Researcher: The target is the Lipo-like protein from Vibrionaceae: MTMNLRNWMLASAVGVLLVGCAQTENEAVKENMAQSADMVEVTGTLAYRERIALPDNAEVTVTLEDTSLADAKAVVLDTQTFTTEGKQVPFSFSLSYNSADIDPRHTYNVRAQIRVDGKLRFTTDTAVRVITDIEQTHEVAIRLVGVR
The starting minibinder is: MEEKFEGDEFPSDYISKVKLYKKGNKYIFEYYDKRKKKYYKYESDDDNEYISDNVEFFVLSDDEVLFDFYGKIFLRFRKIKQ

Folding the sequences together gives this model.
Amino acid sequence: MTMNLRNWMLASAVGVLLVGCAQTENEAVKENMAQSADMVEVTGTLAYRERIALPDNAEVTVTLEDTSLADAKAVVLDTQTFTTEGKQVPFSFSLSYNSADIDPRHTYNVRAQIRVDGKLRFTTDTAVRVITDIEQTHEVAIRLVGVR
Amino acid sequence: MEEKFEGDEFPSDYISKVKLYKKGNKYIFEYYDKRKKKYYKYESDDDNEYISDNVEFFVLSDDEVLFDFYGKIFLRFRKIKQ
Repeated sequence: MTMNLRNWMLASAVGVLLVGCAQTENEAVKENMAQSADMVEVTGTLAYRERIALPDNAEVTVTLEDTSLADAKAVVLDTQTFTTEGKQVPFSFSLSYNSADIDPRHTYNVRAQIRVDGKLRFTTDTAVRVITDIEQTHEVAIRLVGVR
Repeated sequence: MEEKFEGDEFPSDYISKVKLYKKGNKYIFEYYDKRKKKYYKYESDDDNEYISDNVEFFVLSDDEVLFDFYGKIFLRFRKIKQ
């Protein structure tokens, strides 16, 4: 019986911390998730198959877009731009969006482009759906194609 | 002096009879709008340009052009052997 009282208080502290921490953690996790759910990340990698090294000053631009309207330009949600600085493909990226801005019936895509001295050299050539896509929600691997 | 290109049919309810060709340094895109019953013609001065608010194209090589429809649909056109 002493184990029950002490273990109930310690296991109720641990078990109430686990159950009450799970209930309190669920409420705190829900509050933290609600606060964190304002900003959500889309991450991934981008690469190309061509065996071409990029110069140090090549510029990579990755853009998260709402592409839902058939007759209008995409609405940009976020853009990341960085120079290669001696690194080569694959490049990592991270984009963010406000979850309150997402419409579950909308289509969201990631586009990527690589420019050298301002001239486009590589671009996405397929729709890279995210967020509202069943298979690719928040992490993608993007393949680019060379542009003349 | 026209370099003609061909590709798969546009996945569109209203765009048909697509022609793409290069004349000099310009790429010329023509199509028939089945809803308006009218032909449209776009000319591009450079390799990477918006044809309209909704359609962009990229020159991938001397022989291949990529059409990008709002980042949603991509079609490749290839030069016809002259």

Modeller: All structures and binding changes here are computed predictions, not observations.

Researcher: The first mutant changes binder Met1 to Gln, at a chain end with no stable target contact. What happens?

Modeller: It is predicted to be tolerated, with no real gain, so the starting design remains the parent, the best so far on which each mutant is built. Gln1 makes no contact either. Elsewhere, binder Gly71 gains a backbone hydrogen bond to target Asn109, while binder Leu60 leaves target Val147.

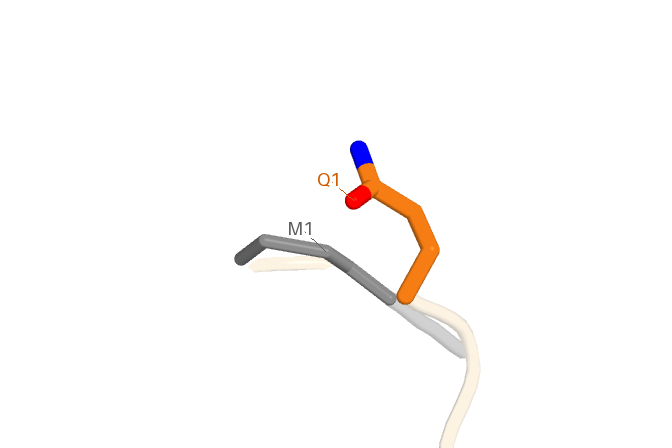
Binder Met1 to Gln, with the old side chain gray and the new orange; target residues, otherwise blue, are too distant to appear. These views use one predicted model apiece and draw its polar contacts as dashes; the discussion ignores those that don't recur across predictions.

Researcher: And Asp53 to Gln, in a binder loop that grazes target Lys73?

Modeller: Predicted affinity is about the same, and the parent stays. Gln53 grazes the same lysine, suggesting that the negative charge contributes little.

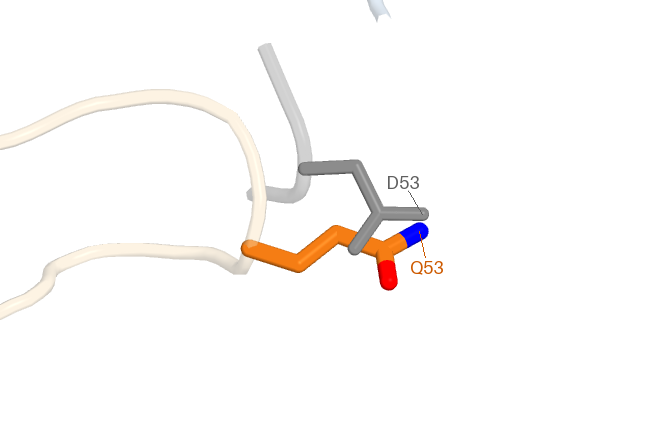
Binder Asp53 to Gln, with no target residue near enough to draw.

Researcher: Binder Ser61, on strand 5, lightly touches target Arg148. What about Ser61 to Trp?

Modeller: It performs much like the parent in silico and is not kept. Trp61 lies against target Ile52, Gly146 and Arg148, with a backbone hydrogen bond to Gly146. The salt bridge to Arg148 passes from binder Asp62 to Asp63. Extra contacts evidently need not bring a gain.

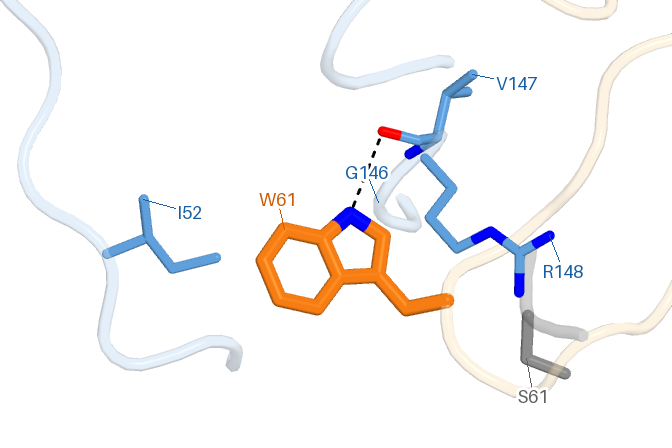
Binder Ser61 to Trp near target Ile52, Gly146 and Arg148, with the old binder overlaid on the new pose.

Researcher: Next come Phe67 to Ile and Tyr70 to Gly. Binder Phe67, on strand 6, has no lasting contact, while loop residue Tyr70 rests on target Ala70, Asp71 and Ala72.

Modeller: The pair gives a predicted gain and becomes the parent. Ile67 makes no stable contact, and Gly70 only skims the target. However, binder Phe69 now meets target Ala70 and Asp71, and binder Lys36 forms a salt bridge with that aspartate. Removing the tyrosine ring may let the loops settle together, though this mutant cannot separate the substitutions.

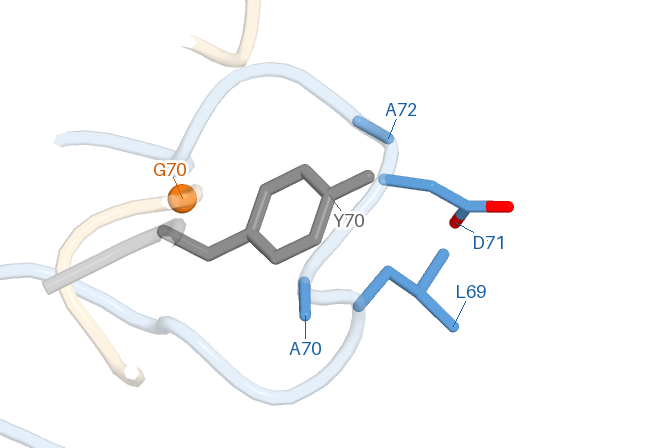
Binder Tyr70 to Gly beside target Leu69, Ala70, Asp71 and Ala72.

Researcher: What does Leu66 to Ala do, where binder strand 6 sits against target Asp125?

Modeller: It is predicted to be severely damaging, so leucine stays. No reliable binding arrangement emerges. Alanine is probably too short to fill the space leucine occupies.

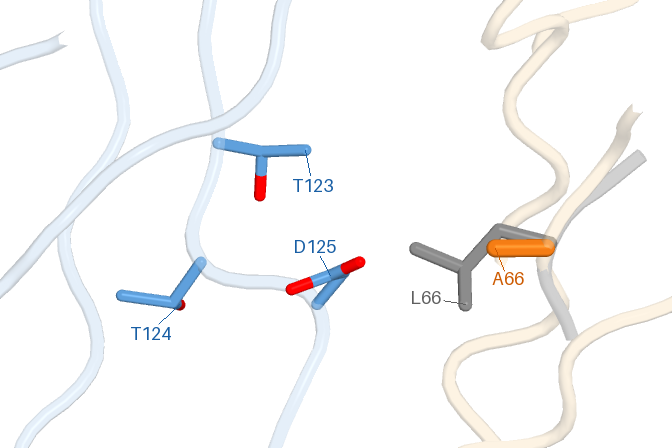
Binder Leu66 to Ala beside target Thr123, Thr124 and Asp125.

Researcher: How about Phe57 to Met, on binder strand 5 but making no regular contact with the target?

Modeller: The modelled interface improves, and Met57 is carried forward. It makes no contact itself, but binder Gly70 and Gly71 gain backbone hydrogen bonds to target Ala70 and Asn109, respectively, and binder Leu60 reaches target Val145. Some contacts disappear, including binder Lys36's salt bridge. The flexible methionine may subtly adjust how the sheet sits.

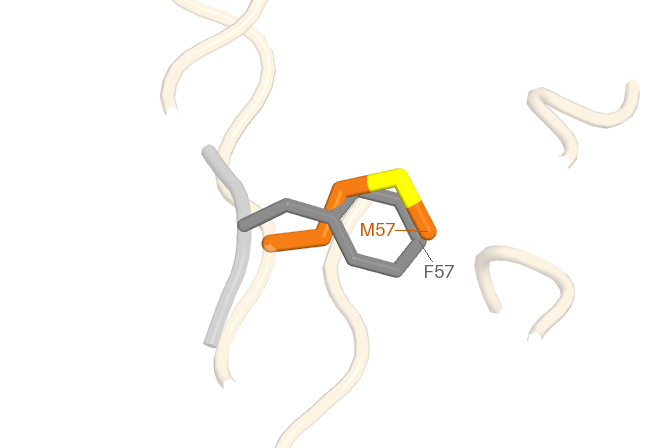
Binder Phe57 to Met, with no target residue in drawing range.

Researcher: Its neighbor Phe58 presses on target Leu120. What follows from Phe58 to Leu?

Modeller: Predicted affinity is lower, and the parent stands. Leu58 only brushes target Leu120, Thr123 and Val147. This largely nonpolar patch seems to need the ring's reach and breadth.

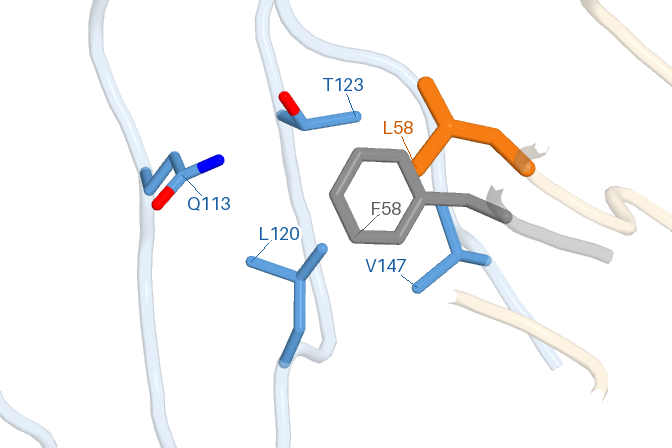
Binder Phe58 to Leu among target Gln113, Leu120, Thr123 and Val147.

Researcher: Now take Asp53 to Glu with Leu60 to Asn. Binder Asp53 skims target Ala72 and Lys73, and Leu60, on strand 5, nestles against target Val145 and Val147.

Modeller: The predicted loss is large, and neither is kept. The binder cannot be placed with confidence. A polar amide facing two valines is the likelier cause, although it is not tested alone.

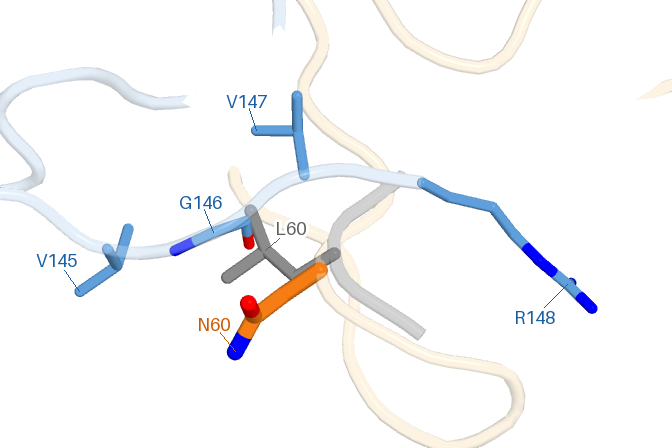
Binder Leu60 to Asn, overlaid on the parent's pose, near target Val145 and Val147.

Researcher: Binder loop residue Asn54 lies against target Asp71 and Ala72. How does Asn54 to Asp fare?

Modeller: It underperforms in silico and is dropped. Asp54 makes only glancing contact with target Ala72 and Lys73, and the binder loses hydrogen bonds to target Ser68 and Ala70. Repulsion from target Asp71 may contribute.

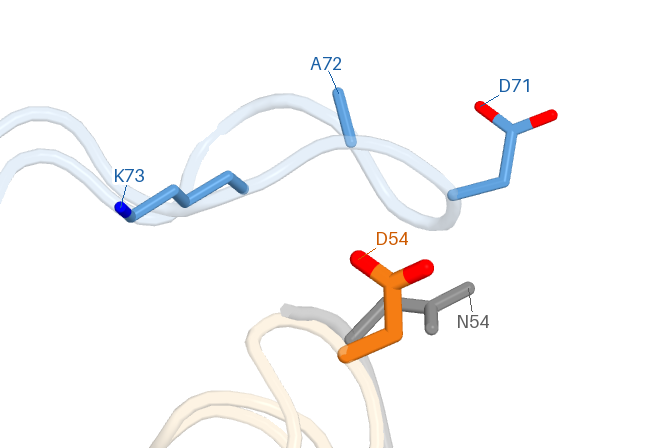
Binder Asn54 to Asp beside target Asp71, Ala72 and Lys73.

Researcher: What about Leu66 to His with Phe74 to Tyr? Both binder residues touch target Asp125, and Phe74, on strand 7, also covers target Thr126 and Ala127.

Modeller: The modelled interface deteriorates, so the parent is unchanged. His66 hydrogen-bonds to Asp125 and Tyr74 keeps the ring's contacts, but binder Arg76 loses its salt bridge to Asp125. The new bond may not repay that loss and the cost of burying polar groups. Neither substitution can be singled out.

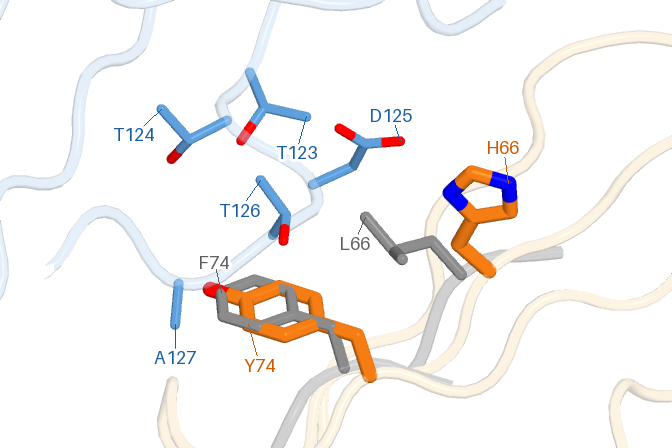
Binder Leu66 to His and Phe74 to Tyr along target Thr123 through Ala127.

Researcher: And Asn54 to Gly with Phe74 to Leu, where the binder meets target Asp71 and Ala72, and Asp125 through Ala127, respectively?

Modeller: Predicted affinity is far lower, and both are discarded. There is no dependable pose to inspect. Shrinking both side chains could weaken two separate contact patches, in unknown proportions.

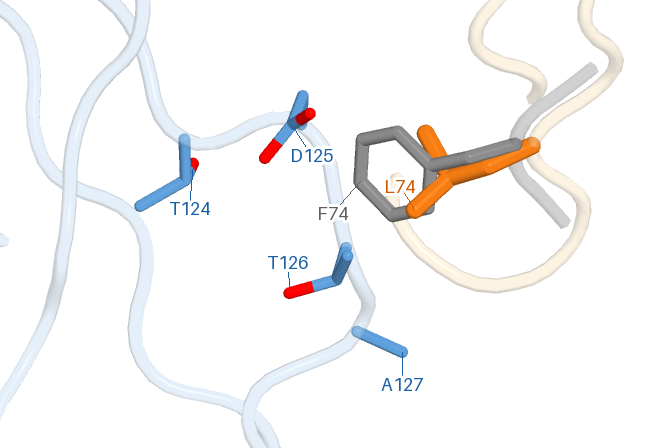
Binder Phe74 to Leu beside target Asp125, Thr126 and Ala127.

Researcher: Binder Gly70 shares a backbone hydrogen bond with target Ala70. What does Gly70 to Tyr, restoring the starting residue, do?

Modeller: It brings a large predicted loss, so glycine stays. Tyr70 again covers target Ala70, Asp71 and Ala72, but binder Asn54 and Lys72 lose their packing on those residues. The ring appears to crowd out its neighbors, which supports a role for glycine in the earlier paired gain.

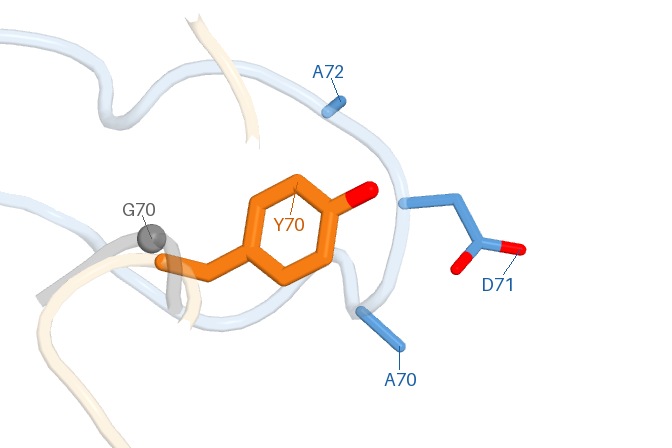
Binder Gly70 to Tyr beside target Ala70, Asp71 and Ala72.

Researcher: What about binder Asn54 to Leu, at its contact with target Asp71 and Ala72?

Modeller: This is predicted to be damaging and is not adopted. Leu54 keeps both contacts, yet the binder's hydrogen bonds to target Ser68 and Ala70 vanish, as with aspartate. Charge cannot explain both results, so a neutral, polar amide may suit this loop best.

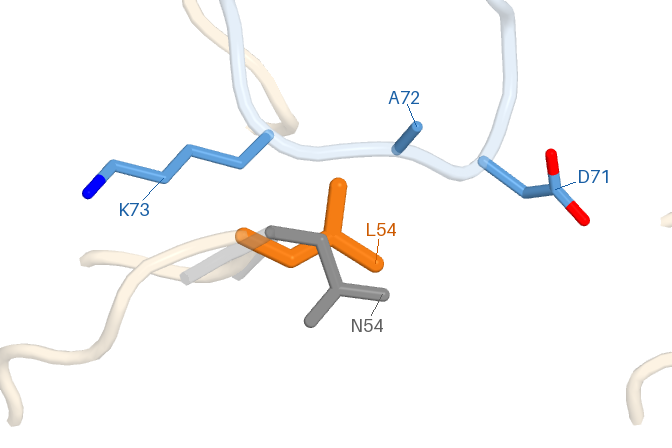
Binder Asn54 to Leu beside target Asp71, Ala72 and Lys73.

Researcher: Binder Met1 still has no stable contact. How does Met1 to Gln do on the present parent?

Modeller: This time it outperforms the parent in silico and replaces it. Gln1 stays out of the interface. Binder Phe58 gains contact with target Thr123, while binder Gly70 loses its hydrogen bond, so that bond alone does not decide outcomes. The contacts do not clearly explain this gain.

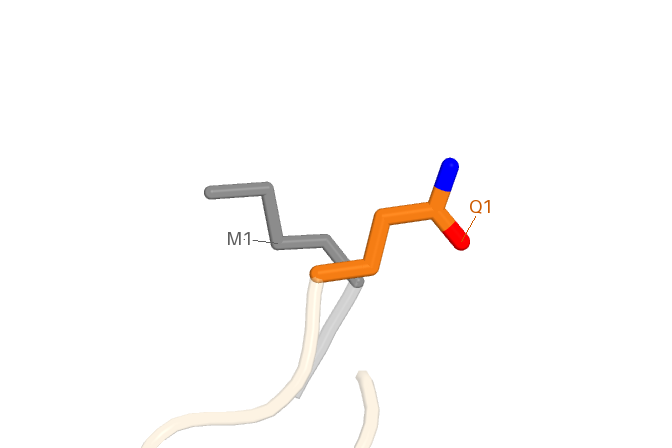
Binder Met1 to Gln, with no target residue close enough to show.

Researcher: And Ser16 to Glu, at a binder loop position lacking regular target contact?

Modeller: It is predicted to be neutral, and the parent keeps serine. Glu16 finds no target partner either, which probably explains why its charge matters little.

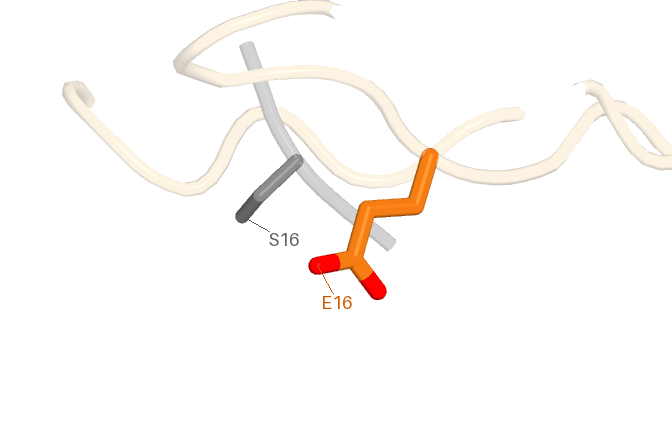
Binder Ser16 to Glu, with the old binder overlaid on the new pose and no target residue in range.

Researcher: Consider Tyr50 to Trp with Leu60 to Glu. Binder Tyr50 sits in a loop with no lasting target contact, while binder Leu60 leans on target Val145.

Modeller: The modelled interface deteriorates sharply, and neither substitution is retained. No trustworthy placement of the binder emerges. Burying a carboxylate against valine would be costly, and both mutants that make position 60 polar fare badly. Each carries a second substitution, though, so the tryptophan may share the blame here.

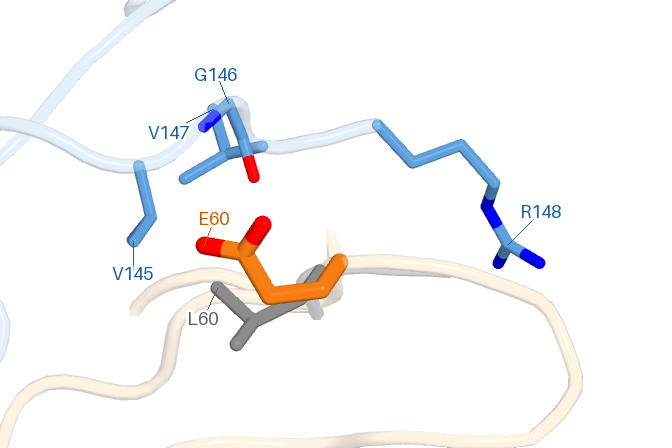
Binder Leu60 to Glu, overlaid on the parent's pose, near target Val145 through Arg148.

Researcher: What of Gly7 to Pro on binder strand 1, with Tyr39 to Thr on strand 4? Neither steadily touches the target.

Modeller: Together they are predicted to be advantageous, and both enter the parent. Neither new residue contacts the target, but binder Tyr14 now rests on target Ala70 and Asp71, and binder Asp46 forms a salt bridge with target Arg148. A small adjustment of the fold is plausible, arising from either substitution or both.

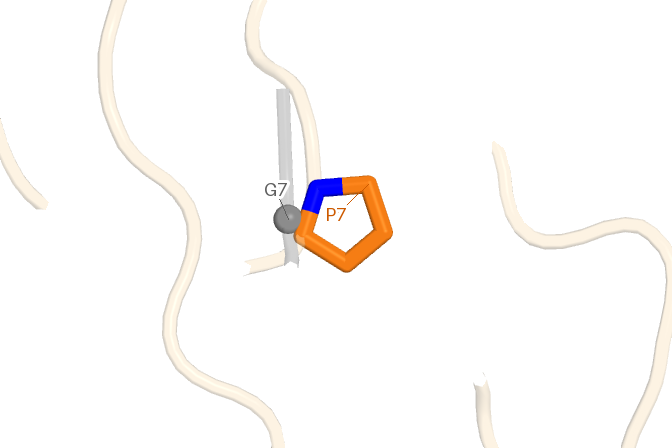
Binder Gly7 to Pro, with no target residue near enough to appear.

Researcher: How do Asp33 to Asn and Tyr50 to Lys fare together? Binder Asp33, on strand 3, has no regular target partner, and in this parent binder Tyr50 lies against target Lys73.

Modeller: The mutant underperforms in silico, so the parent holds. Asn33 gains a hydrogen bond to target Asp71, but Lys50 puts a positive charge close to target Lys73, and binder Gly70 loses its bond to target Ala70. Trading a ring contact for repulsion may outweigh the new bond, although the two substitutions are not separated.

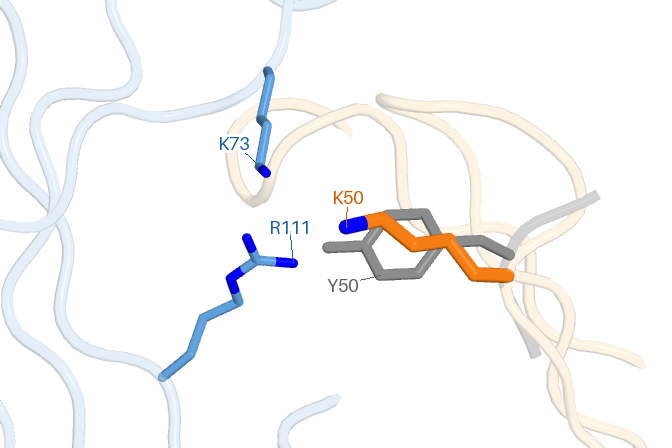
Binder Tyr50 to Lys near target Lys73 and Arg111.

Researcher: Which design is best overall?

Modeller: The one carrying Met1 to Gln, Gly7 to Pro, Tyr39 to Thr, Phe57 to Met, Phe67 to Ile and Tyr70 to Gly. It far outperforms the starting design in silico, and its interface is predicted with confidence. Its sequence is: QEEKFEPDEFPSDYISKVKLYKKGNKYIFEYYDKRKKKTYKYESDDDNEYISDNVEMFVLSDDEVLIDFGGKIFLRFRKIKQ

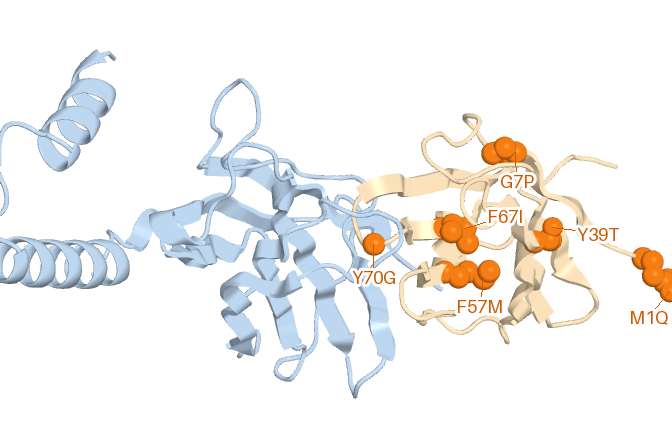
The final complex, with the target pale blue, the binder pale orange and the side chains that differ from the start as orange spheres.

Researcher: So what does this target want from a binder?

Modeller: The predictions favor sizeable nonpolar side chains along the binder's sheet. Position 58 prefers an aromatic ring against target Leu120, Thr123 and Val147, and leucine at 60 appears to suit target Val145 and Val147. Binder Leu66 and Phe74 cover the target stretch from Asp125 to Ala127. Shrinking 58 or 66 is predicted to be damaging on its own, whereas the case against polar residues at 60 and 66, or any replacement at 74, rests on paired substitutions.

At the target loop from Ala70 to Ala72, the predictions favor glycine at binder position 70, leaving room for its neighbors, and asparagine at 54. Avoid tyrosine at 70, aspartate or leucine at 54, and probably a positive charge at 50, next to target Lys73.

Salt bridges surround these patches in the model: binder Glu56 with target Arg111, binder Asp46 and Asp62 with target Arg148, binder Arg76 with target Asp125, and binder Arg35 with target Asp71. None of those binder residues is substituted here, so their individual worth is unknown. Five of the six retained substitutions make no stable target contact, so the predictions favor preserving the nonpolar contacts, clearing bulk from position 70 and tuning the scaffold behind the interface.